Client: A leucine sits beside a glycine in a loop of my target, an Invasion associated locus B family protein, at a site rich in glutamates. I have a helical minibinder of 78 residues for it.

Target: MISFLFALAFGAQTAPASAPAAAPAAPAPGVWTFRESTDPAQPKSSTATVRAADGSRLLLRCDTVNVPIVSVQFMPKPAVAAGDSRIVTLTLDEGLADMTSWLFPGKGAYNGETAEVFLIVEEIAKAKKVRIGFPEGETMVEREFAGPGGDAMFRKVYATCGMPYAMPSVTPAPKKQ

Starting binder: MSPEQKKKMKHEGEITEKFKKSISKTPKYLALAKEKNEAMEEDAATGTMKAVIKYARVQKKFRTYLQKEYKKFKAAYQ

Here is the predicted structure of the unmutated complex.
Amino acid sequence: MISFLFALAFGAQTAPASAPAAAPAAPAPGVWTFRESTDPAQPKSSTATVRAADGSRLLLRCDTVNVPIVSVQFMPKPAVAAGDSRIVTLTLDEGLADMTSWLFPGKGAYNGETAEVFLIVEEIAKAKKVRIGFPEGETMVEREFAGPGGDAMFRKVYATCGMPYAMPSVTPAPKKQ
Amino acid sequence: MSPEQKKKMKHEGEITEKFKKSISKTPKYLALAKEKNEAMEEDAATGTMKAVIKYARVQKKFRTYLQKEYKKFKAAYQ
């Protein structure tokens, strides 16, 4: 089942069982949780995730299968099939944060563009309320999530990938990484 | 989610969708979107640090423009 959906270089066949795992009682809606891969035989990964009441999820994920990639993903319930890219609208509190094209590899919306993701993540970290939506046929799929109350978990996700929690910079402090 | 929260979310979604329809046809949006897409393609094709930084700047410019215009649109929407 999940194998096909991880064609986007998530690496394993996994499973949530993908951030593997035990299925403890699900966190309450609106509560962000950080999880990190525990199997040293697998590439490192981590997530910061929040749920809506219906089980839809918004998450920031680090994968290190090939090059490190930090992505923002929106996984509504019911899942949305793989399809063409489409404009995803992200509003934070009462303002628009983003309105750009995201990928739809299966189950939901995915954005792995380094600069786009950081801009989105920086804004989400400051927000109390995150609303995200996209068109599905003639209707809109739209959900609202609580904000994370800061950037601490997001910095942990970036650290898993060894990526700076910052926009790419012309001031090339660092040589090569 | 309460009925009141659902109603508010529907209203906010309507504002956002009308904004999207309104701004996507404007010349400035089209020009900035084109500039952003070209920078994205150059970054994907070359992978140089120069291209990465250019794309980041163009993205920020595009996003700042949309945020500013949305604020005006929402204030006038009522």

Consultant: All the structures and binding effects we discuss are computed, and none is measured. Mutations are always in the binder, and each mutant is compared with the running best, initially your starting sequence.

Client: What does Lys20Trp do in helix 1?

Consultant: It is predicted to be very harmful. Lys20 rests against the target's Met99, whereas the tryptophan mutant has no reliable placement. The large ring may not fit, but that is an inference.

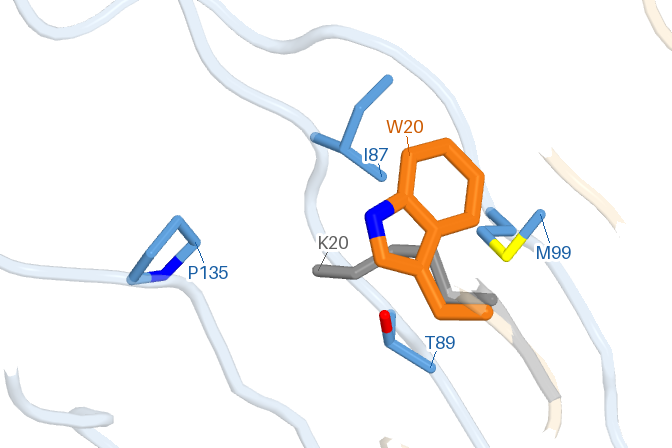
Lys20Trp overlaid on the earlier pose, with the old side chain gray, the new one orange, and target residues Ile87, Thr89, Met99 and Pro135 blue. Here and below, any dashes link polar atoms that lie close in one sampled model; the text goes by what most predictions agree on, which may be fewer bonds.

Client: And Ile23Ser in helix 1 with Tyr55Arg in helix 3?

Consultant: The pair is predicted to be neutral, so the running best stays. Ser23 gives up a marginal contact with target Met99, and Arg55 replaces a hydrogen bond to target Glu116 with a salt bridge. The binder shifts, bringing its Lys60 to target Leu119 and Glu122 while shedding some helix 1 contacts. Gains and losses may cancel.

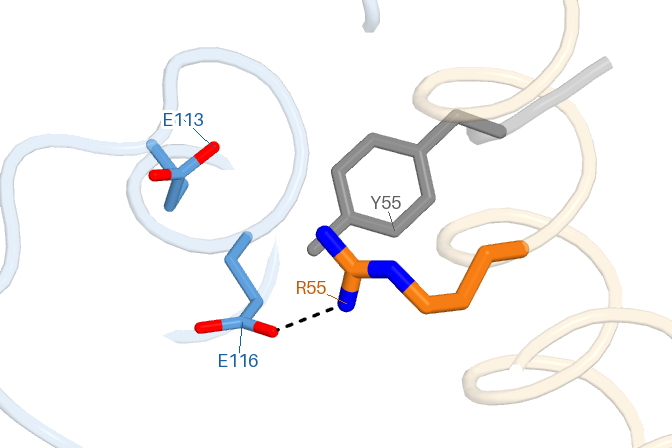
Tyr55Arg with target Glu113 and Glu116.

Client: What about Gln59Leu in helix 3?

Consultant: This mutant is predicted to bind far better and becomes the running best. Gln59 hydrogen bonds to target Glu116. Leucine loses that bond but lies against both Glu116 and Leu119, suggesting that this target helix welcomes a nonpolar partner despite its acidic residues. The pose also moves, adding contacts from binder Val52 to target Thr114 and from binder Ile53 to target Pro168.

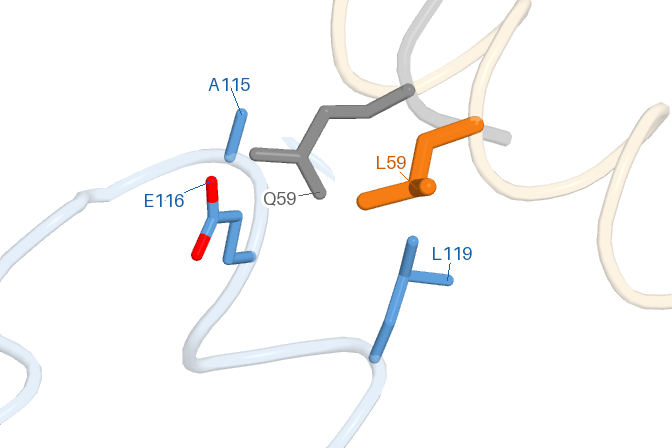
Gln59Leu with target Ala115, Glu116 and Leu119.

Client: With Leu59 in place, how does Glu12His fare?

Consultant: It is predicted to impair binding and is dropped. Glu12, in helix 1, forms a salt bridge with target Arg131, though it also lies near target Glu94. Histidine touches Arg131 and hydrogen bonds to target Thr91 and Glu142, while binder Lys8 loses its salt bridge to Glu94. The new bonds apparently do not repay the lost charge pairs.

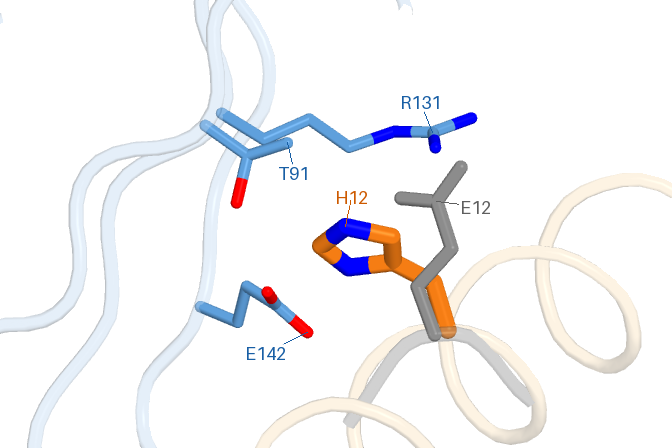
Glu12His with target Thr91, Arg131 and Glu142, the old binder overlaid on the new pose.

Client: What of Lys8Arg in helix 1 with Tyr70Phe in helix 3?

Consultant: Together they are predicted to be beneficial, and both join Leu59 in the running best. Position 8 loses its salt bridge to target Glu94, and the arginine sits near the target's positive Lys129 and Arg131, which hardly explains a gain. Phe70 covers target Gly95 and Leu96 as tyrosine does, and binder Gln67 gains a hydrogen bond to target Asp98. A ring without the hydroxyl may suit that loop, but neither mutation can be credited alone.

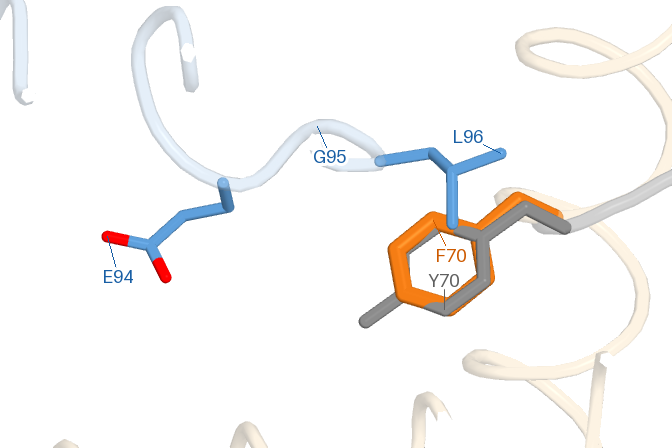
Tyr70Phe with target Glu94, Gly95 and Leu96.

Client: How does Met40Lys in helix 2 compare?

Consultant: It is predicted to be harmless, without an advantage, so it is not kept. Methionine has no lasting target contact, while lysine forms a salt bridge with target Glu116. Binder Val52 and Ala56 both leave target Pro168, possibly offsetting the new attraction.

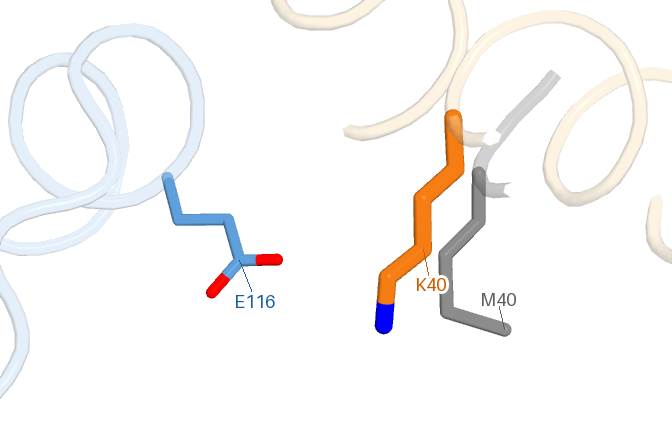
Met40Lys with target Glu116.

Client: Suppose Lys20Tyr accompanies Met40Lys?

Consultant: That combination is predicted to be neutral, and neither is carried forward. In the running best, Lys20 only grazes target Met99. Tyrosine lies against target Leu96 and Met99 and hydrogen bonds to the backbone of Ala97. However, the binder shifts, its Lys40 scarcely reaches target Glu116, and some contacts with target Pro168 and Ser169 disappear. One patch seems to gain at another's expense.

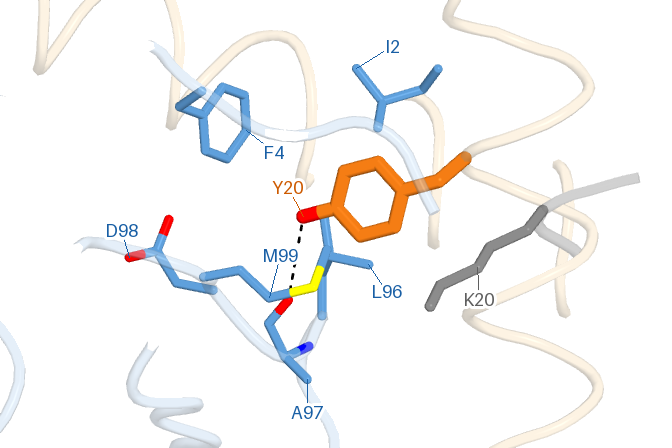
Lys20Tyr with target residues including Leu96, Ala97, Asp98 and Met99.

Client: And Lys20Tyr with Val58Ala in helix 3?

Consultant: This pair is predicted to bind far worse. Tyr20 now meets target Ile87 and Met99 in a shifted pose, where binder Phe19 leaves target Leu96 and binder Val52 leaves target Thr114 and Ala115. Neither valine nor alanine at 58 holds a target contact. Valine might support the binder's fold, though its role is not isolated here.

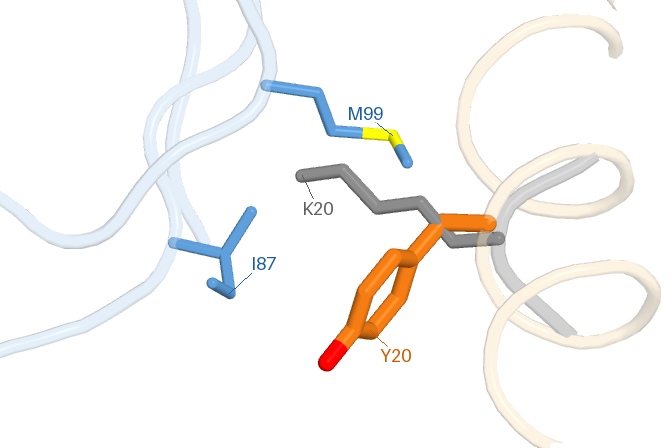
Lys20Tyr with target Ile87 and Met99, the old binder overlaid on the new pose.

Client: What happens with Phe70Ser?

Consultant: It is predicted to be strongly deleterious. Phe70 lies over target Gly95 and Leu96, and with serine no dependable pose emerges. Glycine leaves the loop's backbone accessible to a flat ring, and a small polar side chain probably cannot cover it.

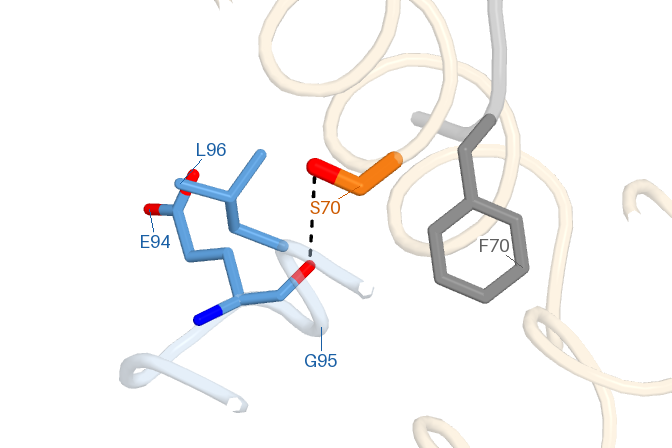
Phe70Ser with target Glu94, Gly95 and Leu96.

Client: How about Phe19Gln in helix 1 with Phe70Leu?

Consultant: They are predicted to impair binding severely. Both phenylalanines touch target Leu96, from different helices, and the mutant cannot be placed with confidence. It plausibly loses the nonpolar cover around that leucine, although the pair does not reveal each mutation's share.

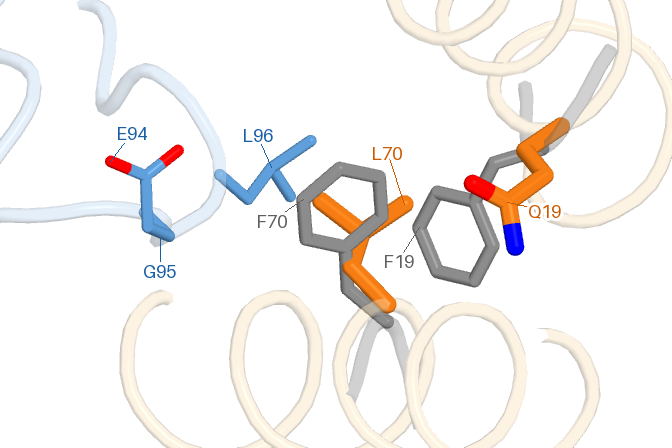
Phe19Gln and Phe70Leu overlaid on the earlier pose, with target Glu94, Gly95 and Leu96.

Client: What does Arg63Asn do in helix 3?

Consultant: The mutant is predicted to bind much worse. Arg63 lies along target Asp98 and Leu119 and forms salt bridges with Asp98 and Glu123. Asparagine merely brushes Asp98, presumably lacking both the reach and the charge to join the two acids.

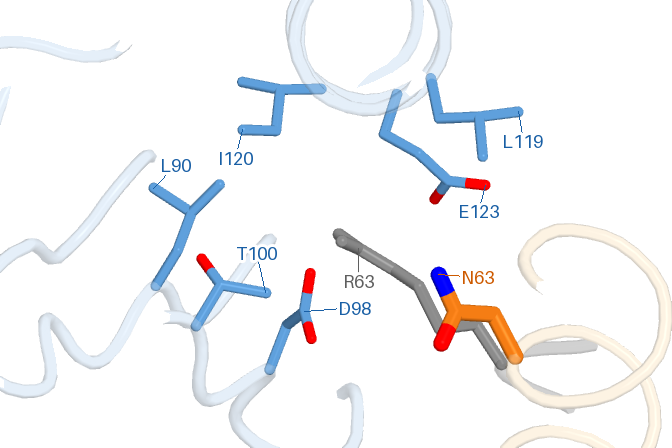
Arg63Asn with target residues including Asp98, Leu119 and Glu123.

Client: And Val52Ala with Arg63Glu, in the same helix?

Consultant: These are predicted to be very harmful together, and no trustworthy pose results. Val52 normally nestles among target Thr114, Ala115 and Pro168, where alanine would offer less surface. Glutamate at 63 would put negative charge beside target Asp98 and Glu123. Either could contribute.

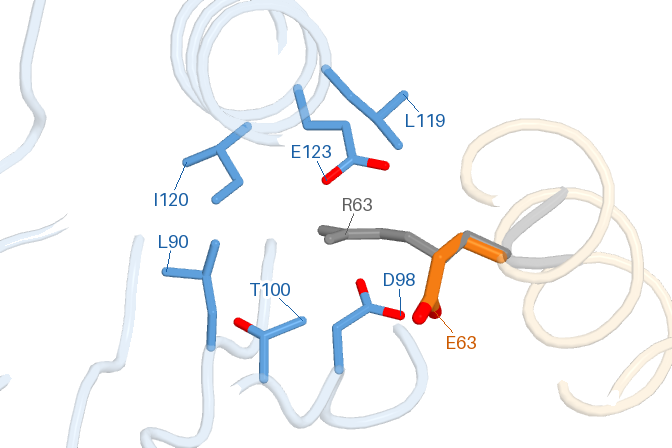
Arg63Glu overlaid on the earlier pose, with target residues including Asp98, Leu119 and Glu123.

Client: What about Phe70Leu alone?

Consultant: By itself it is predicted to be highly deleterious. The ring's contact with target Gly95 and Leu96 gives way to an uncertain placement, even with binder Phe19 present. Being nonpolar seems insufficient at 70, where the ring's size and flatness probably matter.

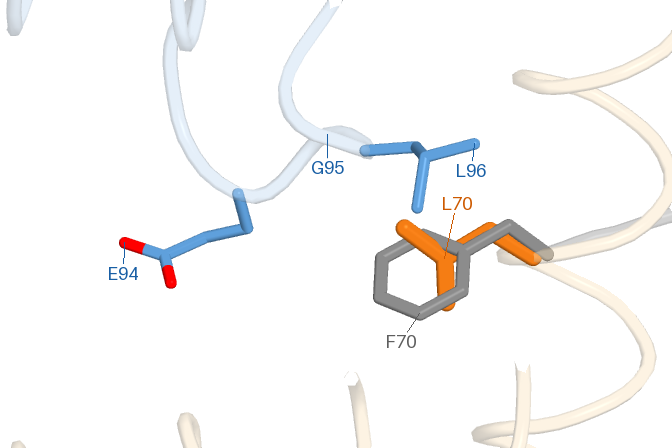
Phe70Leu overlaid on the earlier pose, with target Glu94, Gly95 and Leu96.

Client: How do Ile53Gln and Tyr55Phe fare in helix 3?

Consultant: The double mutant is predicted to bind far worse. Gln53 keeps isoleucine's contacts with target Pro168 and Ser169 and adds hydrogen bonds to the backbone of Ser169 and Val170. Phe55, however, loses tyrosine's hold on target Ala115 and Glu116, including the hydrogen bond. The missing hydroxyl is a plausible cause, but a cost from Gln53 cannot be excluded.

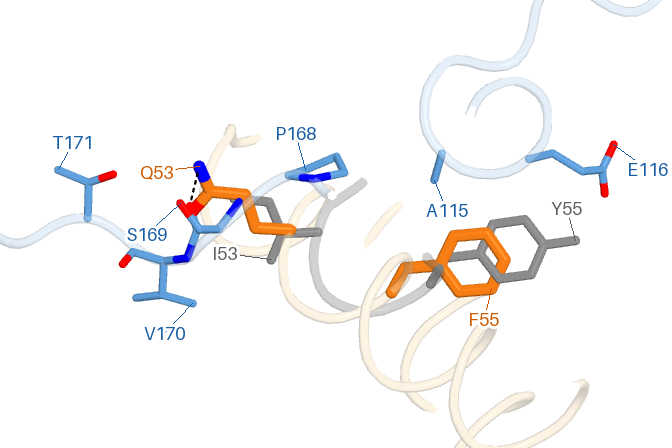
Ile53Gln and Tyr55Phe with target residues including Ala115, Glu116, Pro168, Ser169 and Val170.

Client: What is the prediction for Phe70Asn?

Consultant: It is predicted to impair binding greatly. Asparagine still touches target Leu96 and hydrogen bonds to its backbone, but no longer covers Gly95. Farther along the helix, binder Val52 and Tyr55 lose contact with target Ala115. A polar bond appears a poor substitute for the ring.

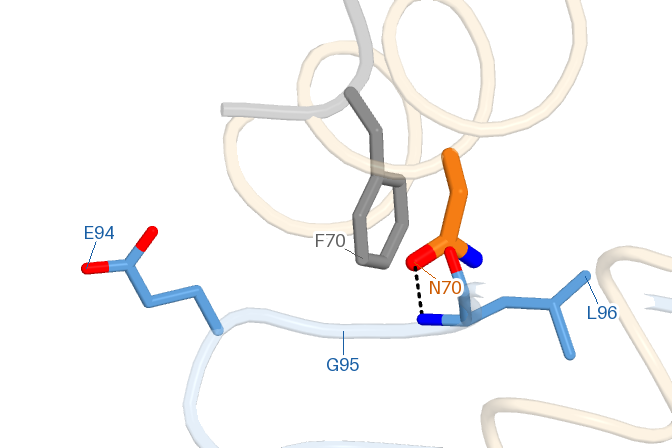
Phe70Asn with target Glu94, Gly95 and Leu96.

Client: And Tyr55His?

Consultant: Histidine there is predicted to be very harmful. It only skims target Glu113 and Ala115, without tyrosine's hydrogen bond to Glu116, and the binder shifts its Val52 off target Thr114 and Ala115. Histidine may be too short. That fits the earlier neutral pair, in which the longer Arg55 reaches Glu116.

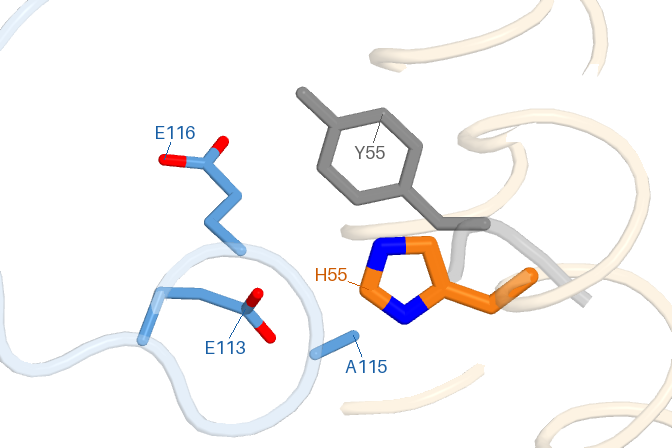
Tyr55His with target Glu113, Ala115 and Glu116.

Client: What does Asn37Asp do in helix 2?

Consultant: It is predicted to be strongly deleterious. Neither side chain makes a persistent target contact. Binder Gln67 loses its hydrogen bond to target Asp98, but the contacts do not explain so large an effect. Added negative charge may be unfavorable against this acidic site.

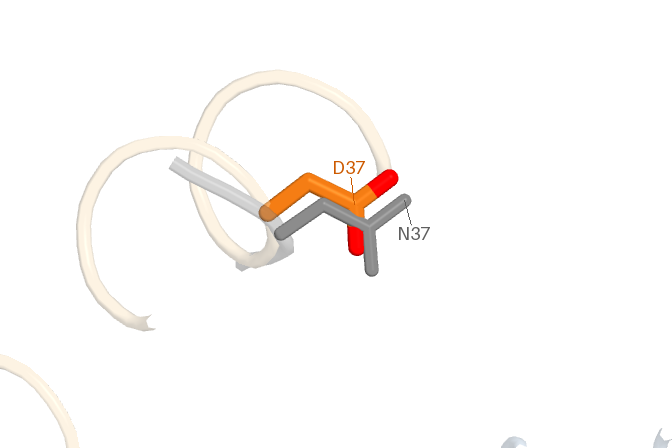
Asn37Asp with the old binder overlaid on the new pose and no target residue near enough to draw.

Client: How about Gln67Arg in helix 3?

Consultant: It is predicted to bind worse. Gln67 rests on target Gly95 and Leu96 and hydrogen bonds to the Leu96 backbone and to Asp98. Arginine instead forms salt bridges with target Asp98 and Glu123. Those acids already pair with binder Arg63, so the extra charge may be worth less than the lost fit to the loop.

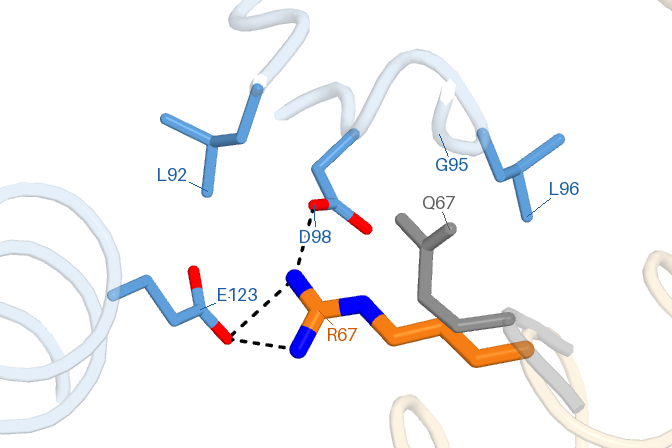
Gln67Arg with target residues including Gly95, Leu96, Asp98 and Glu123.

Client: Which design ranks highest overall?

Consultant: The one carrying Lys8Arg, Gln59Leu and Tyr70Phe. It is predicted to bind far better than the start, with a confidently modelled interface.

Its sequence: MSPEQKKRMKHEGEITEKFKKSISKTPKYLALAKEKNEAMEEDAATGTMKAVIKYARVLKKFRTYLQKEFKKFKAAYQ

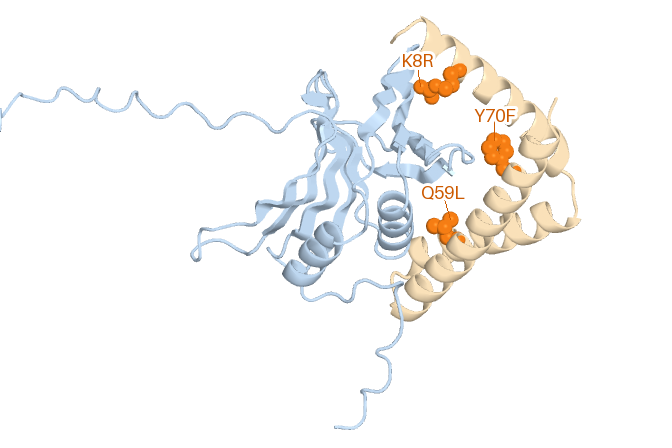
The whole complex, with the target pale blue, the binder pale orange, and the side chains from Lys8Arg, Gln59Leu and Tyr70Phe as orange spheres.

Client: So what does this target want from a binder?

Consultant: The predictions favor an interface carried mostly by helix 3. They favor leucine at 59 against target Glu116 and Leu119, an aromatic ring at 70 over target Gly95 and Leu96, and arginine at 63 between target Asp98 and Glu123. Position 55 seems to need a donor long enough to reach target Glu116, and glutamine suits 67 beside the Leu96 loop. In helix 1, glutamate at 12 pairs with target Arg131. Nonpolar binder residues Phe19, Val52 and Ile53 look worth keeping, though that evidence comes from paired mutations.

The predictions disfavor tryptophan at 20, aspartate at 37, histidine at 55, a short or acidic side chain at 63, and losing the ring at 70. They also argue against adding a hydrogen bond or salt bridge at the expense of close packing on the target's loops.